The target is a DUF4238 domain-containing protein from Bradyrhizobium.

Target sequence: MAERNSQHTKRNHYVPQFYMRQFALDDDRTKVKCLSRHAPYVSVGVKSIARIGYEEDLYTFSVAGSKASIEDDLNQTIETPIVNSDTWKKIVAGEPDRLDQSDKLTLYLLMRHLQFRNIENLRFIEQEAAHARDFGFRDDYSEDEREMYAALSRTAAGPPSYFLSMAVNMQQFALHWDRASIAVIRSRVPLRSSTNPTLVIPRKLGHITLLEELEAGAFCYWLPLSPHFGVMLTMSHRFNDFVHQELPDDAARVFNRLYLGQLLEMPSTRHCFADDPEIEGDLQWAGFDRFDGTGDRGRYKREVRHTG

Starting minibinder: SEVERFLREYERDSKDPANRGKALETLVLQLMDLLFELDEQDSEDLDDEYDETYKALDKAGDEYERWLYKNVR

The predicted pose of the binder on its target:
């Protein structure tokens, strides 16, 4: 894994660069248009992918007085096979209609990987495992949540032990791929994403039914793969095993607002990838007004609300 | 460095408690400007300065947000 006392790569990306390239503006696929949170402000502009989605020493831990990192294991075990797959080649080529049942395992693994590999999930799991260790389970935990947090509270403390366990367990994730239903979904509305790219979507958001095929109370996982298409995964058997659909424009706009919501509300989600005409309107709806910049650049300011 | 200069100016200007909010705002905006300039150049040679600036901005922004919460009704 890592040499004793050797420095590992300082920048540990919690969003893989191969994923962020799908939202790039340029032919070299190195730059994305994004919203960046610098409280109390939000800036909109073009940023280098190399400067997004990392933390210093995120995957580093100490073993017998030496530092170690799981990043190389994650790359070799999970990311490199995905990136080299025929599935990923079709995605990079912008050919979602060519995705079929033979791509299901790879798509399943990609979605599970990005579902768990993110700084928000890491920080939340740390807090919940600490709570379970110190005070017992919360009343509203599901049975699966109880089992997960109990297991994590018994392992070595901290974020690296969780990510190491996940890397080792990717073969276990693969055991359940045949139970999943996957939808490849095209969108006319340009899709946003963020440094926390996988959404958990209930069947119904407000007055909009997003996926009519799901039973009431069900949810699915949503992952945009470019501004033009994404994938949905459910362990419900409501989908055919693998389908193609078009995302209704209103649903796409709801998803896009959810990614803006992550940026504005989540403590560690600092970038939203967005290149659509509704950005300024959505920011204004959220109470942010432009105070500087023109065109594709801007800085936005939220007035501090009286909270009595 | 520019970051060190901005921090020294902030410390000077924030000695008067009545000026602290304005000094924090100035610091945050200066750091955002610097970060943007560094991002525009997009050179690996500037990665360390970018990271230093980002960390300073993150800390200053958190402090400014706490100040706003306490002092704006």
């Amino acid at each position: 894994m890592a040499e004793r006392n050797s420095q590992h790569t300082k920048r540990n990306h919690y969003v893989p660069q191969f994923y962020m390239r799908q939202f790039a503006l340029d032919d070299d696929r190195t730059k994305v248009k994004c919203l960046s949170r610098h409280a109390p402000y939000v800036s909109v502009g073009v940023k280098s992918i190399a400067r997004i989605g990392y933390e210093e020493d995120l995957y580093t831990f100490s073993v017998a007085g030496s530092k170690a990192s799981i990043e190389d294991d994650l790359n070799q075990t999970i990311e490199t096979p995905i990136v080299n797959s025929d599935t990923w080649k079709k995605i990079v080529a912008g050919e979602p209609d060519r995705l079929d049942q033979s791509d299901k395992l790879t798509l399943y693994l990609l979605m599970r990987h990005l579902q768990f590999r993110n700084i928000e999930n890491l920080r939340f799991i740390e807090q919940e495992a600490a709570h379970a260790r110190d005070f017992g389970f919360r009343d509203d935990y599901s049975e699966d949540e109880r089992e997960m947090y109990a297991a994590l509270s018994r392992t070595a403390a901290g974020p690296p032990s969780y990510f190491l366990s996940m890397a080792v367990n990717m073969q276990q994730f693969a055991l359940h791929w045949d139970r999943a239903s996957i939808a490849v979904i095209r969108s006319r509305v340009p899709l946003r994403s963020s440094t926390n790219p996988t959404l958990v979507i209930p069947r119904k958001l407000g007055h909009i039914t997003l996926l009519e095929e799901l039973e009431a109370g069900a949810f699915c996982y949503w992952l945009p793969l470019s501004p033009h298409f994404g994938v949905m995964l459910t362990m419900s058997h409501r989908f055919n095993d693998f389908v193609h659909q078009e995302l209704p424009d209103d649903a796409a706009r709801v998803f896009n607002r959810l990614y803006l919501g992550q940026l504005l509300e989540m403590p560690s989600t600092r970038h939203c990838f967005a290149d659509d005409p509704e950005i300024e309107g959505d920011l204004q709806w959220a109470g942010f007004d432009r105070f500087d910049g023109t065109g594709d650049r801007g800085r936005y300011k939220r007035e501090v609300r009286h909270t009595g | 460095s520019e970051v060190e200069r901005f921090l020294r100016e902030y410390e000077r200007d924030s000695k008067d408690p009545a000026n602290r909010g304005k000094a924090l705002e100035t610091l945050v905006l200066q750091l955002m400007d610097l970060l943007f300039e560094l991002d525009e150049q997009d050179s690996e040679d500037l990665d360390d300065e970018y990271d230093e600036t980002y960390k300073a901005l993150d800390k200053a922004g958190d402090e400014y947000e706490r100040w706003l919460y306490k002092n704006v009704r």

Every statement about binding here comes from a computed assessment of a predicted structure, and neither structures nor outcomes are measured.

The first variant puts L35Y into helix 2 of the starting design, where L35 only grazes target H38. Predicted binding is reduced. The tyrosine packs against H38 and hydrogen bonds to target S36 and K47, so the contacts alone do not explain the loss. The larger ring may cost more to accommodate than these interactions repay. The starting design remains the incumbent, the best design so far and the parent of the next variant.

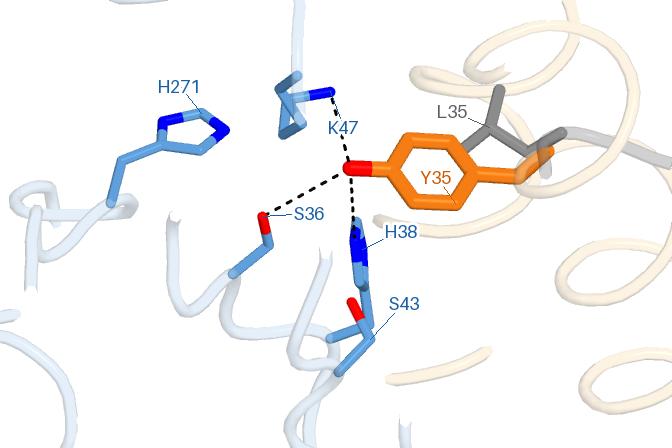
L35Y near target S36, H38 and K47, with the old side chain in gray, the new one in orange and target residues in blue. Only one of the repeated predictions is pictured each time, with dashes for its possible hydrogen bonds; a bond that most other predictions lack is treated as absent in the text.

L57N changes a helix 3 leucine that rests against target H38. The mutation is predicted to destabilize the complex severely and is dropped. The variant cannot be placed on the target with confidence, so its contacts are unknown. A likely reading is that a small polar amide cannot replace the nonpolar surface that leucine offers the histidine ring.

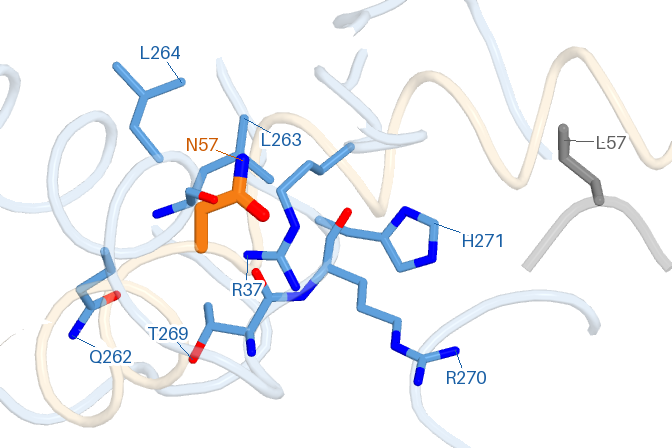
L57N laid onto the earlier design's pose, with target residues including R37, R270 and H271.

Further along helix 3, Y64W replaces a tyrosine that lies against target P40 and Y41. This is expected to reduce affinity, and the incumbent stands. Tryptophan touches the same residues, which suggests that the bigger ring finds no new partner and fits the existing ones less well.

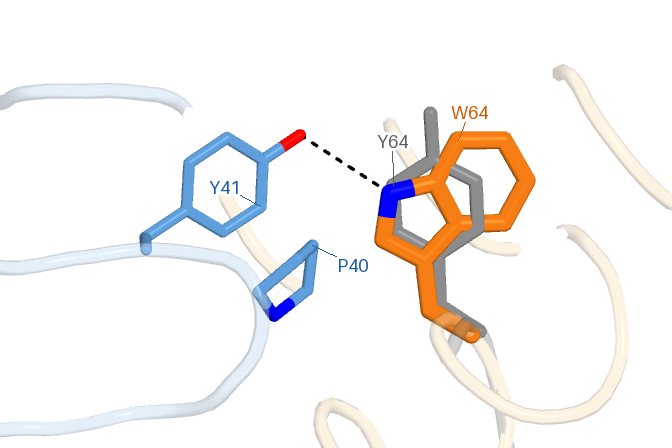
Y64W beside target P40 and Y41.

G61S adds a side chain in helix 3, where glycine makes only marginal contact with target A39. Predicted binding is improved, and this variant becomes the incumbent. The serine hydrogen bonds to the backbone of target H38 and A39 and also packs against H38. Its small hydroxyl seems well sized to reach the main chain across a narrow gap, and replacing a flexible glycine may also steady the helix.

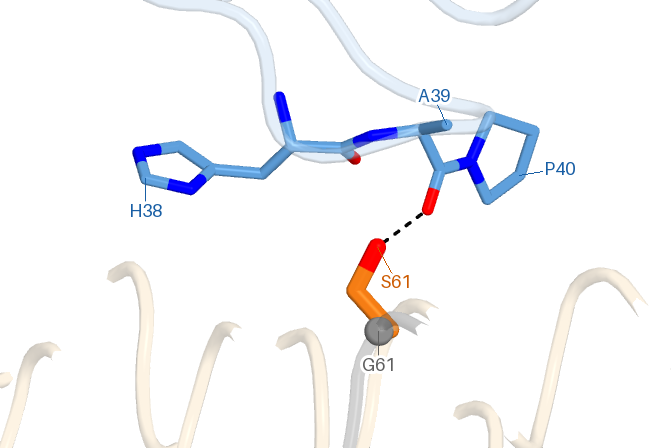
G61S with target H38, A39 and P40.

Y64W is next made on the G61S background, where the tyrosine still contacts target P40 and Y41. It is predicted to destabilize the complex, so Y64 stays. Tryptophan keeps those partners, while binder L68 gains packing with target V304 and binder D39 loses its packing with target K47. The same result on both backgrounds points to a poorer local fit for the larger ring.

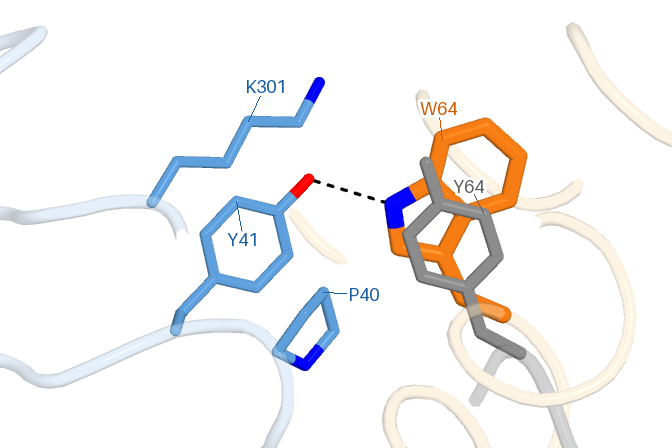
Y64W with target P40, Y41 and K301.

D39Q removes the charge from a helix 2 aspartate that packs against target K47 and forms salt bridges with K47 and R51 of the target. Expected affinity falls sharply, and the mutation is discarded. Glutamine still touches K47, but the salt bridges are gone, as are the hydrogen bonds from binder Y50 to target K47 and from binder S61 to the target H38 backbone. This basic patch probably needs a negative charge, which an amide cannot supply.

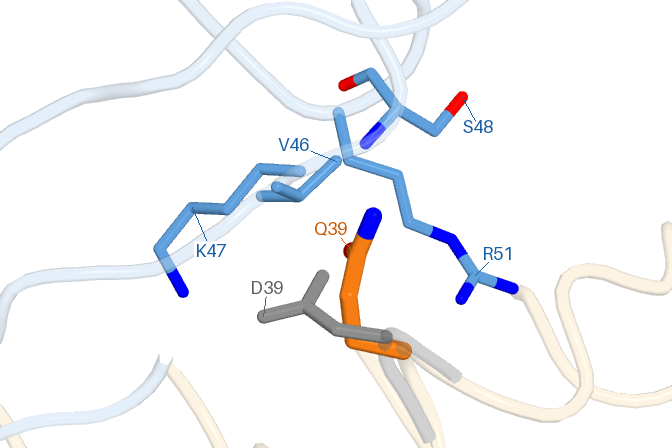
D39Q with target V46, K47, S48 and R51.

In the binder's C-terminal loop, V72F enlarges a valine that just brushes target V304 and H306. Predicted binding is essentially unchanged, and the incumbent is kept. Phenylalanine packs along target V304, R305 and H306, while binder S61 loses its hydrogen bond to the target H38 backbone. Packing between two chain ends may be worth little because both are likely to be mobile.

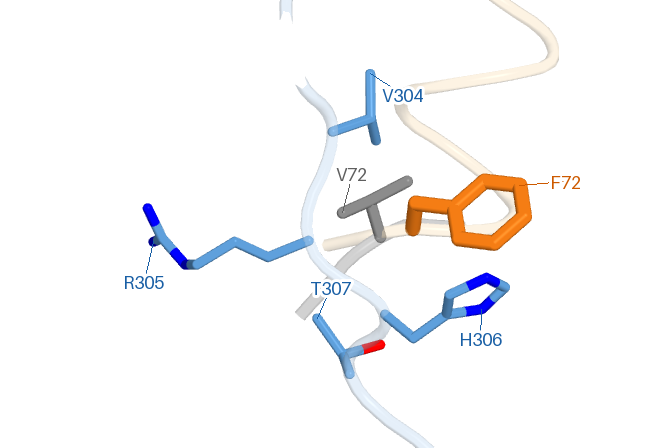
V72F alongside target V304, R305, H306 and T307.

L38I alters a helix 2 leucine whose backbone hydrogen bonds to target R51. The variant has reduced predicted binding and is set aside. Isoleucine loses that bond and hardly reaches R51, and binder D39 no longer packs against target K47. Since the original contact runs through the main chain, branching at the beta carbon may be shifting the backbone near the end of the helix.

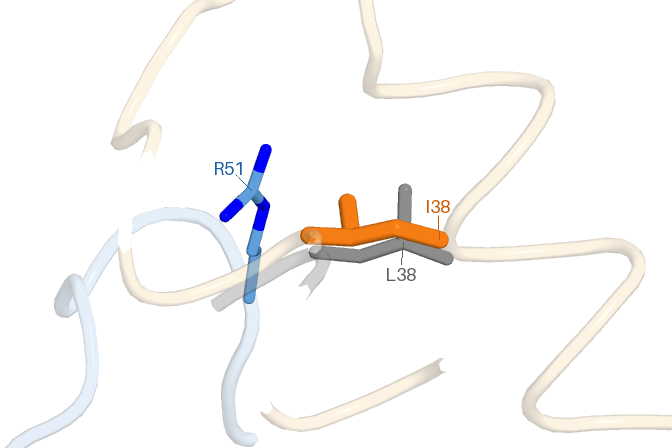
L38I next to target R51.

M32A shortens a helix 2 methionine that lies against target Y41 and R299. A large destabilization of the complex is predicted, so methionine is retained. No reliable binding pose emerges for the variant. The long, flexible side chain presumably fills space between the target's tyrosine and arginine that a methyl group would leave empty.

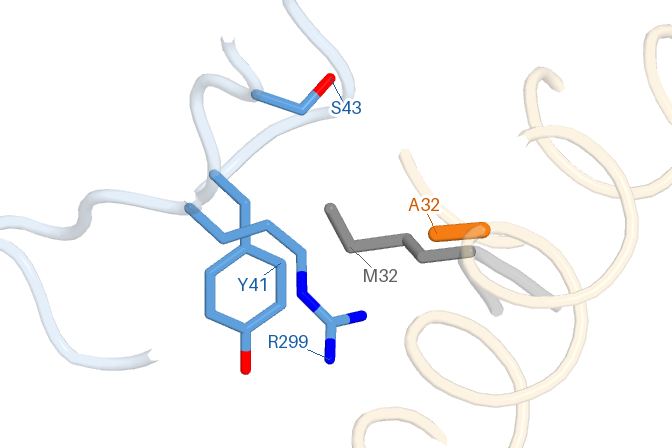
M32A with target Y41, S43 and R299.

At the neighboring position, D33L replaces an aspartate that forms a salt bridge with target R299. The mutation is expected to reduce affinity and is not carried forward. Leucine packs against R299 without pairing with its charge, which is the likeliest cause. Contacts also shift elsewhere: binder E25 and V28 gain packing with target P40 and H38, respectively, while binder F36 loses its packing with target R297 and binder D42 its hydrogen bond to target S48.

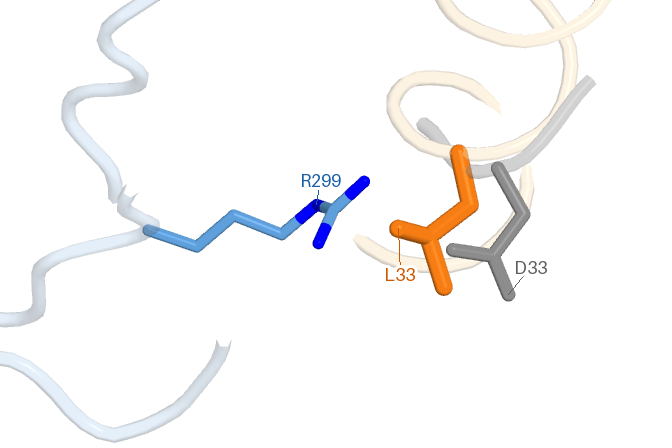
D33L beside target R299.

L46I falls early in helix 3, where the leucine has only a glancing contact with target R51. Predicted binding is greatly reduced, and the incumbent holds. Isoleucine touches R51 just as lightly. Binder Q41 gains a backbone hydrogen bond to that arginine, while binder D42 and S61 lose their bonds to target S48 and the target H38 backbone, respectively. These shifts do not readily explain so large a loss, though a beta-branched residue might disturb the helix or the loop before it.

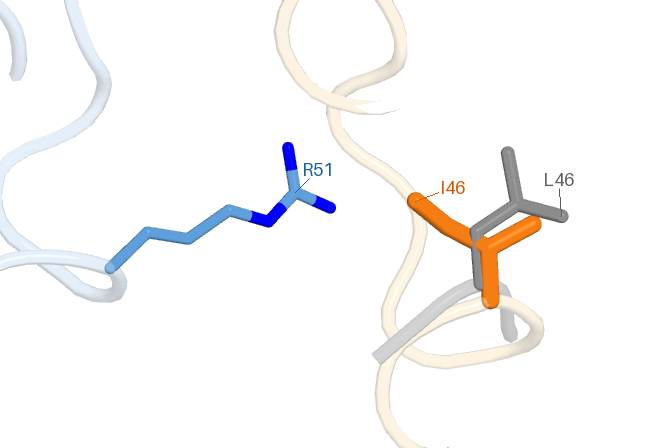
L46I with target R51.

F36Y adds a hydroxyl to a helix 2 ring that sits against target R297. Expected affinity stays about the same, and F36 is kept. Tyrosine preserves the packing and adds a hydrogen bond to R297, while the bond from binder S61 to the target H38 backbone disappears. The new bond may do little more than replace one with water.

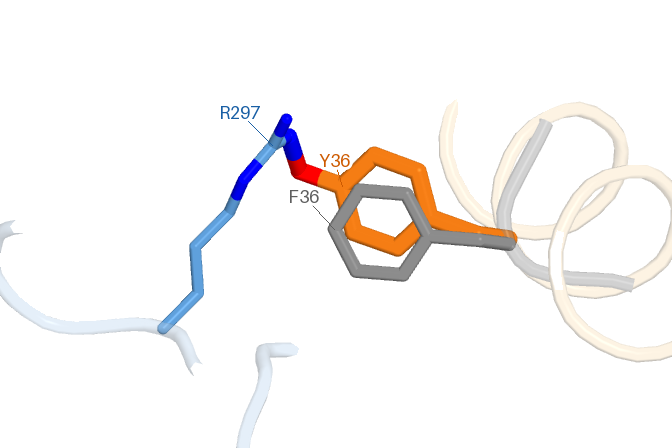
F36Y next to target R297.

K55L exchanges a helix 3 lysine, salt bridged to target E56, for a nonpolar residue. The change is predicted to destabilize the complex and is dropped. Leucine finds no lasting contact with the target, and binder S61 loses its hydrogen bonds to the backbone of target H38 and A39. The charge pair may both contribute directly and help hold this stretch of helix in position.

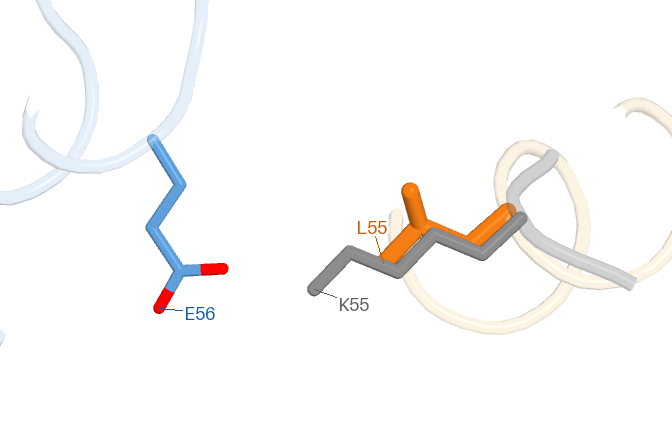
K55L with target E56.

Y64V puts a small aliphatic side chain in place of the ring that contacts target P40 and Y41. Predicted binding is reduced, leaving the incumbent in place. Valine packs against target A39 and P40 but not Y41. Among other rearrangements, binder V28 and M32 gain packing with target H38 while binder Y54 loses it, and binder E25 loses its hydrogen bond to target Y41. With both a larger and a smaller replacement faring worse, tyrosine appears to have a suitable size and shape for this site.

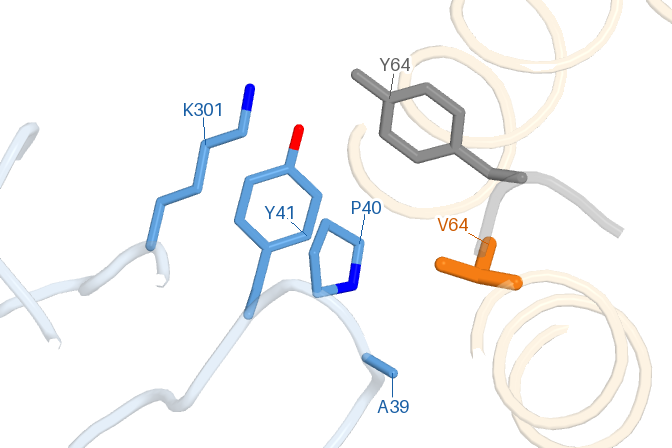
Y64V with target A39, P40, Y41 and K301.

V72D introduces a negative charge at the loop valine that lightly touches target V304 and H306. The predicted stability of the complex hardly moves, and the mutation is not adopted. Aspartate makes only a faint contact with target R305. As an aromatic and an acidic residue both perform about like valine, this position probably contributes little.

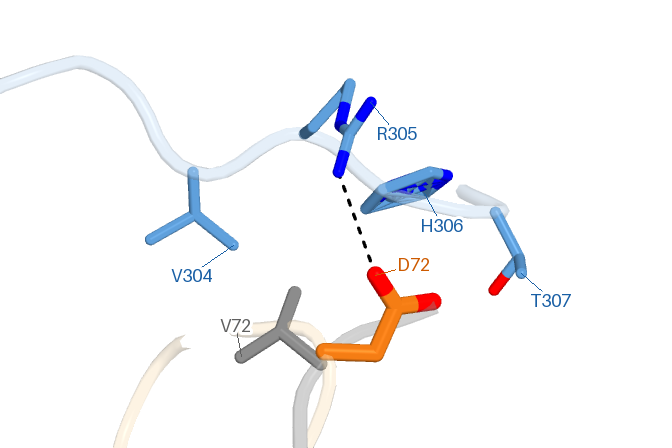
V72D alongside target V304, R305, H306 and T307.

L38F places an aromatic ring at the helix 2 leucine whose backbone hydrogen bonds to target R51. It is expected to enhance affinity, and the variant becomes the incumbent. Phenylalanine keeps the backbone bond and adds no target contact of its own. Binder M32 gains packing with target H38, while binder D39 and Y64 lose packing with target K47 and Y41, respectively, and binder S61 loses its bond to the target H38 backbone. The contacts do not clearly account for the gain. Unlike isoleucine, phenylalanine is unbranched at the beta carbon, so it may preserve the local backbone while its ring supports the end of the helix.

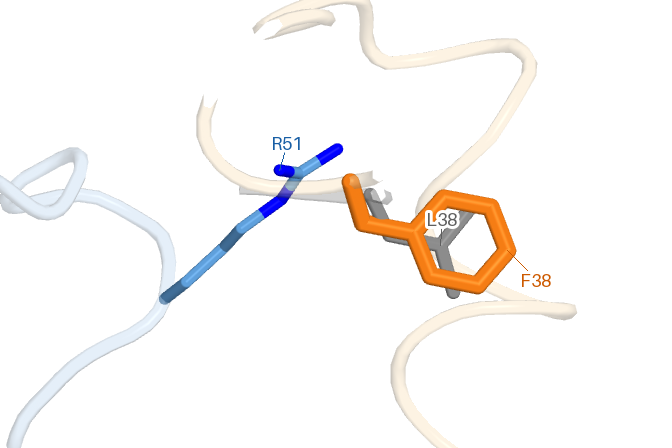
L38F next to target R51.

The best design overall is G61S/L38F, whose predicted binding is greatly improved over the start and whose interface is modelled with confidence.

Final sequence: SEVERFLREYERDSKDPANRGKALETLVLQLMDLLFEFDEQDSEDLDDEYDETYKALDKASDEYERWLYKNVR

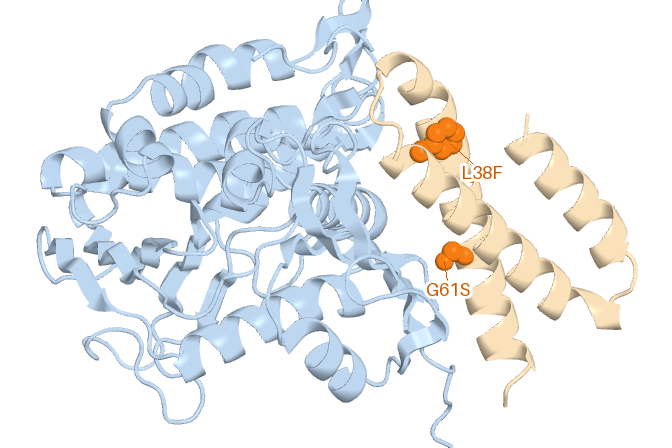
The whole final complex, with the target in pale blue, the binder in pale orange and the G61S/L38F side chains as orange spheres.

For this target, the predictions favor a binder that combines close nonpolar packing with matched charges. The packing centers on target H38, P40 and Y41. It calls for a long hydrophobic side chain such as methionine at binder position 32, a nonpolar one such as leucine at 57, and tyrosine over tryptophan or valine at 64. In the same region, serine is favored over glycine at binder position 61, where it can hydrogen bond to the target backbone at A39.

The favored charges are acidic residues at binder positions 39 and 33, facing target K47 and R299, and a basic residue at 55, facing target E56. In the final model, binder D47, D51 and D58 also pair with target arginines, although no variant tests them. Near target R51, binder position 38 does best with phenylalanine and an intact backbone hydrogen bond.

The predictions argue against neutralizing the tested salt bridges, truncating binder M32, making L57 polar, enlarging L35 to tyrosine, or placing isoleucine at binder positions 38 or 46. Binder positions 36 and 72 tolerate the substitutions tried, but extra contacts there bring no clear gain in predicted affinity.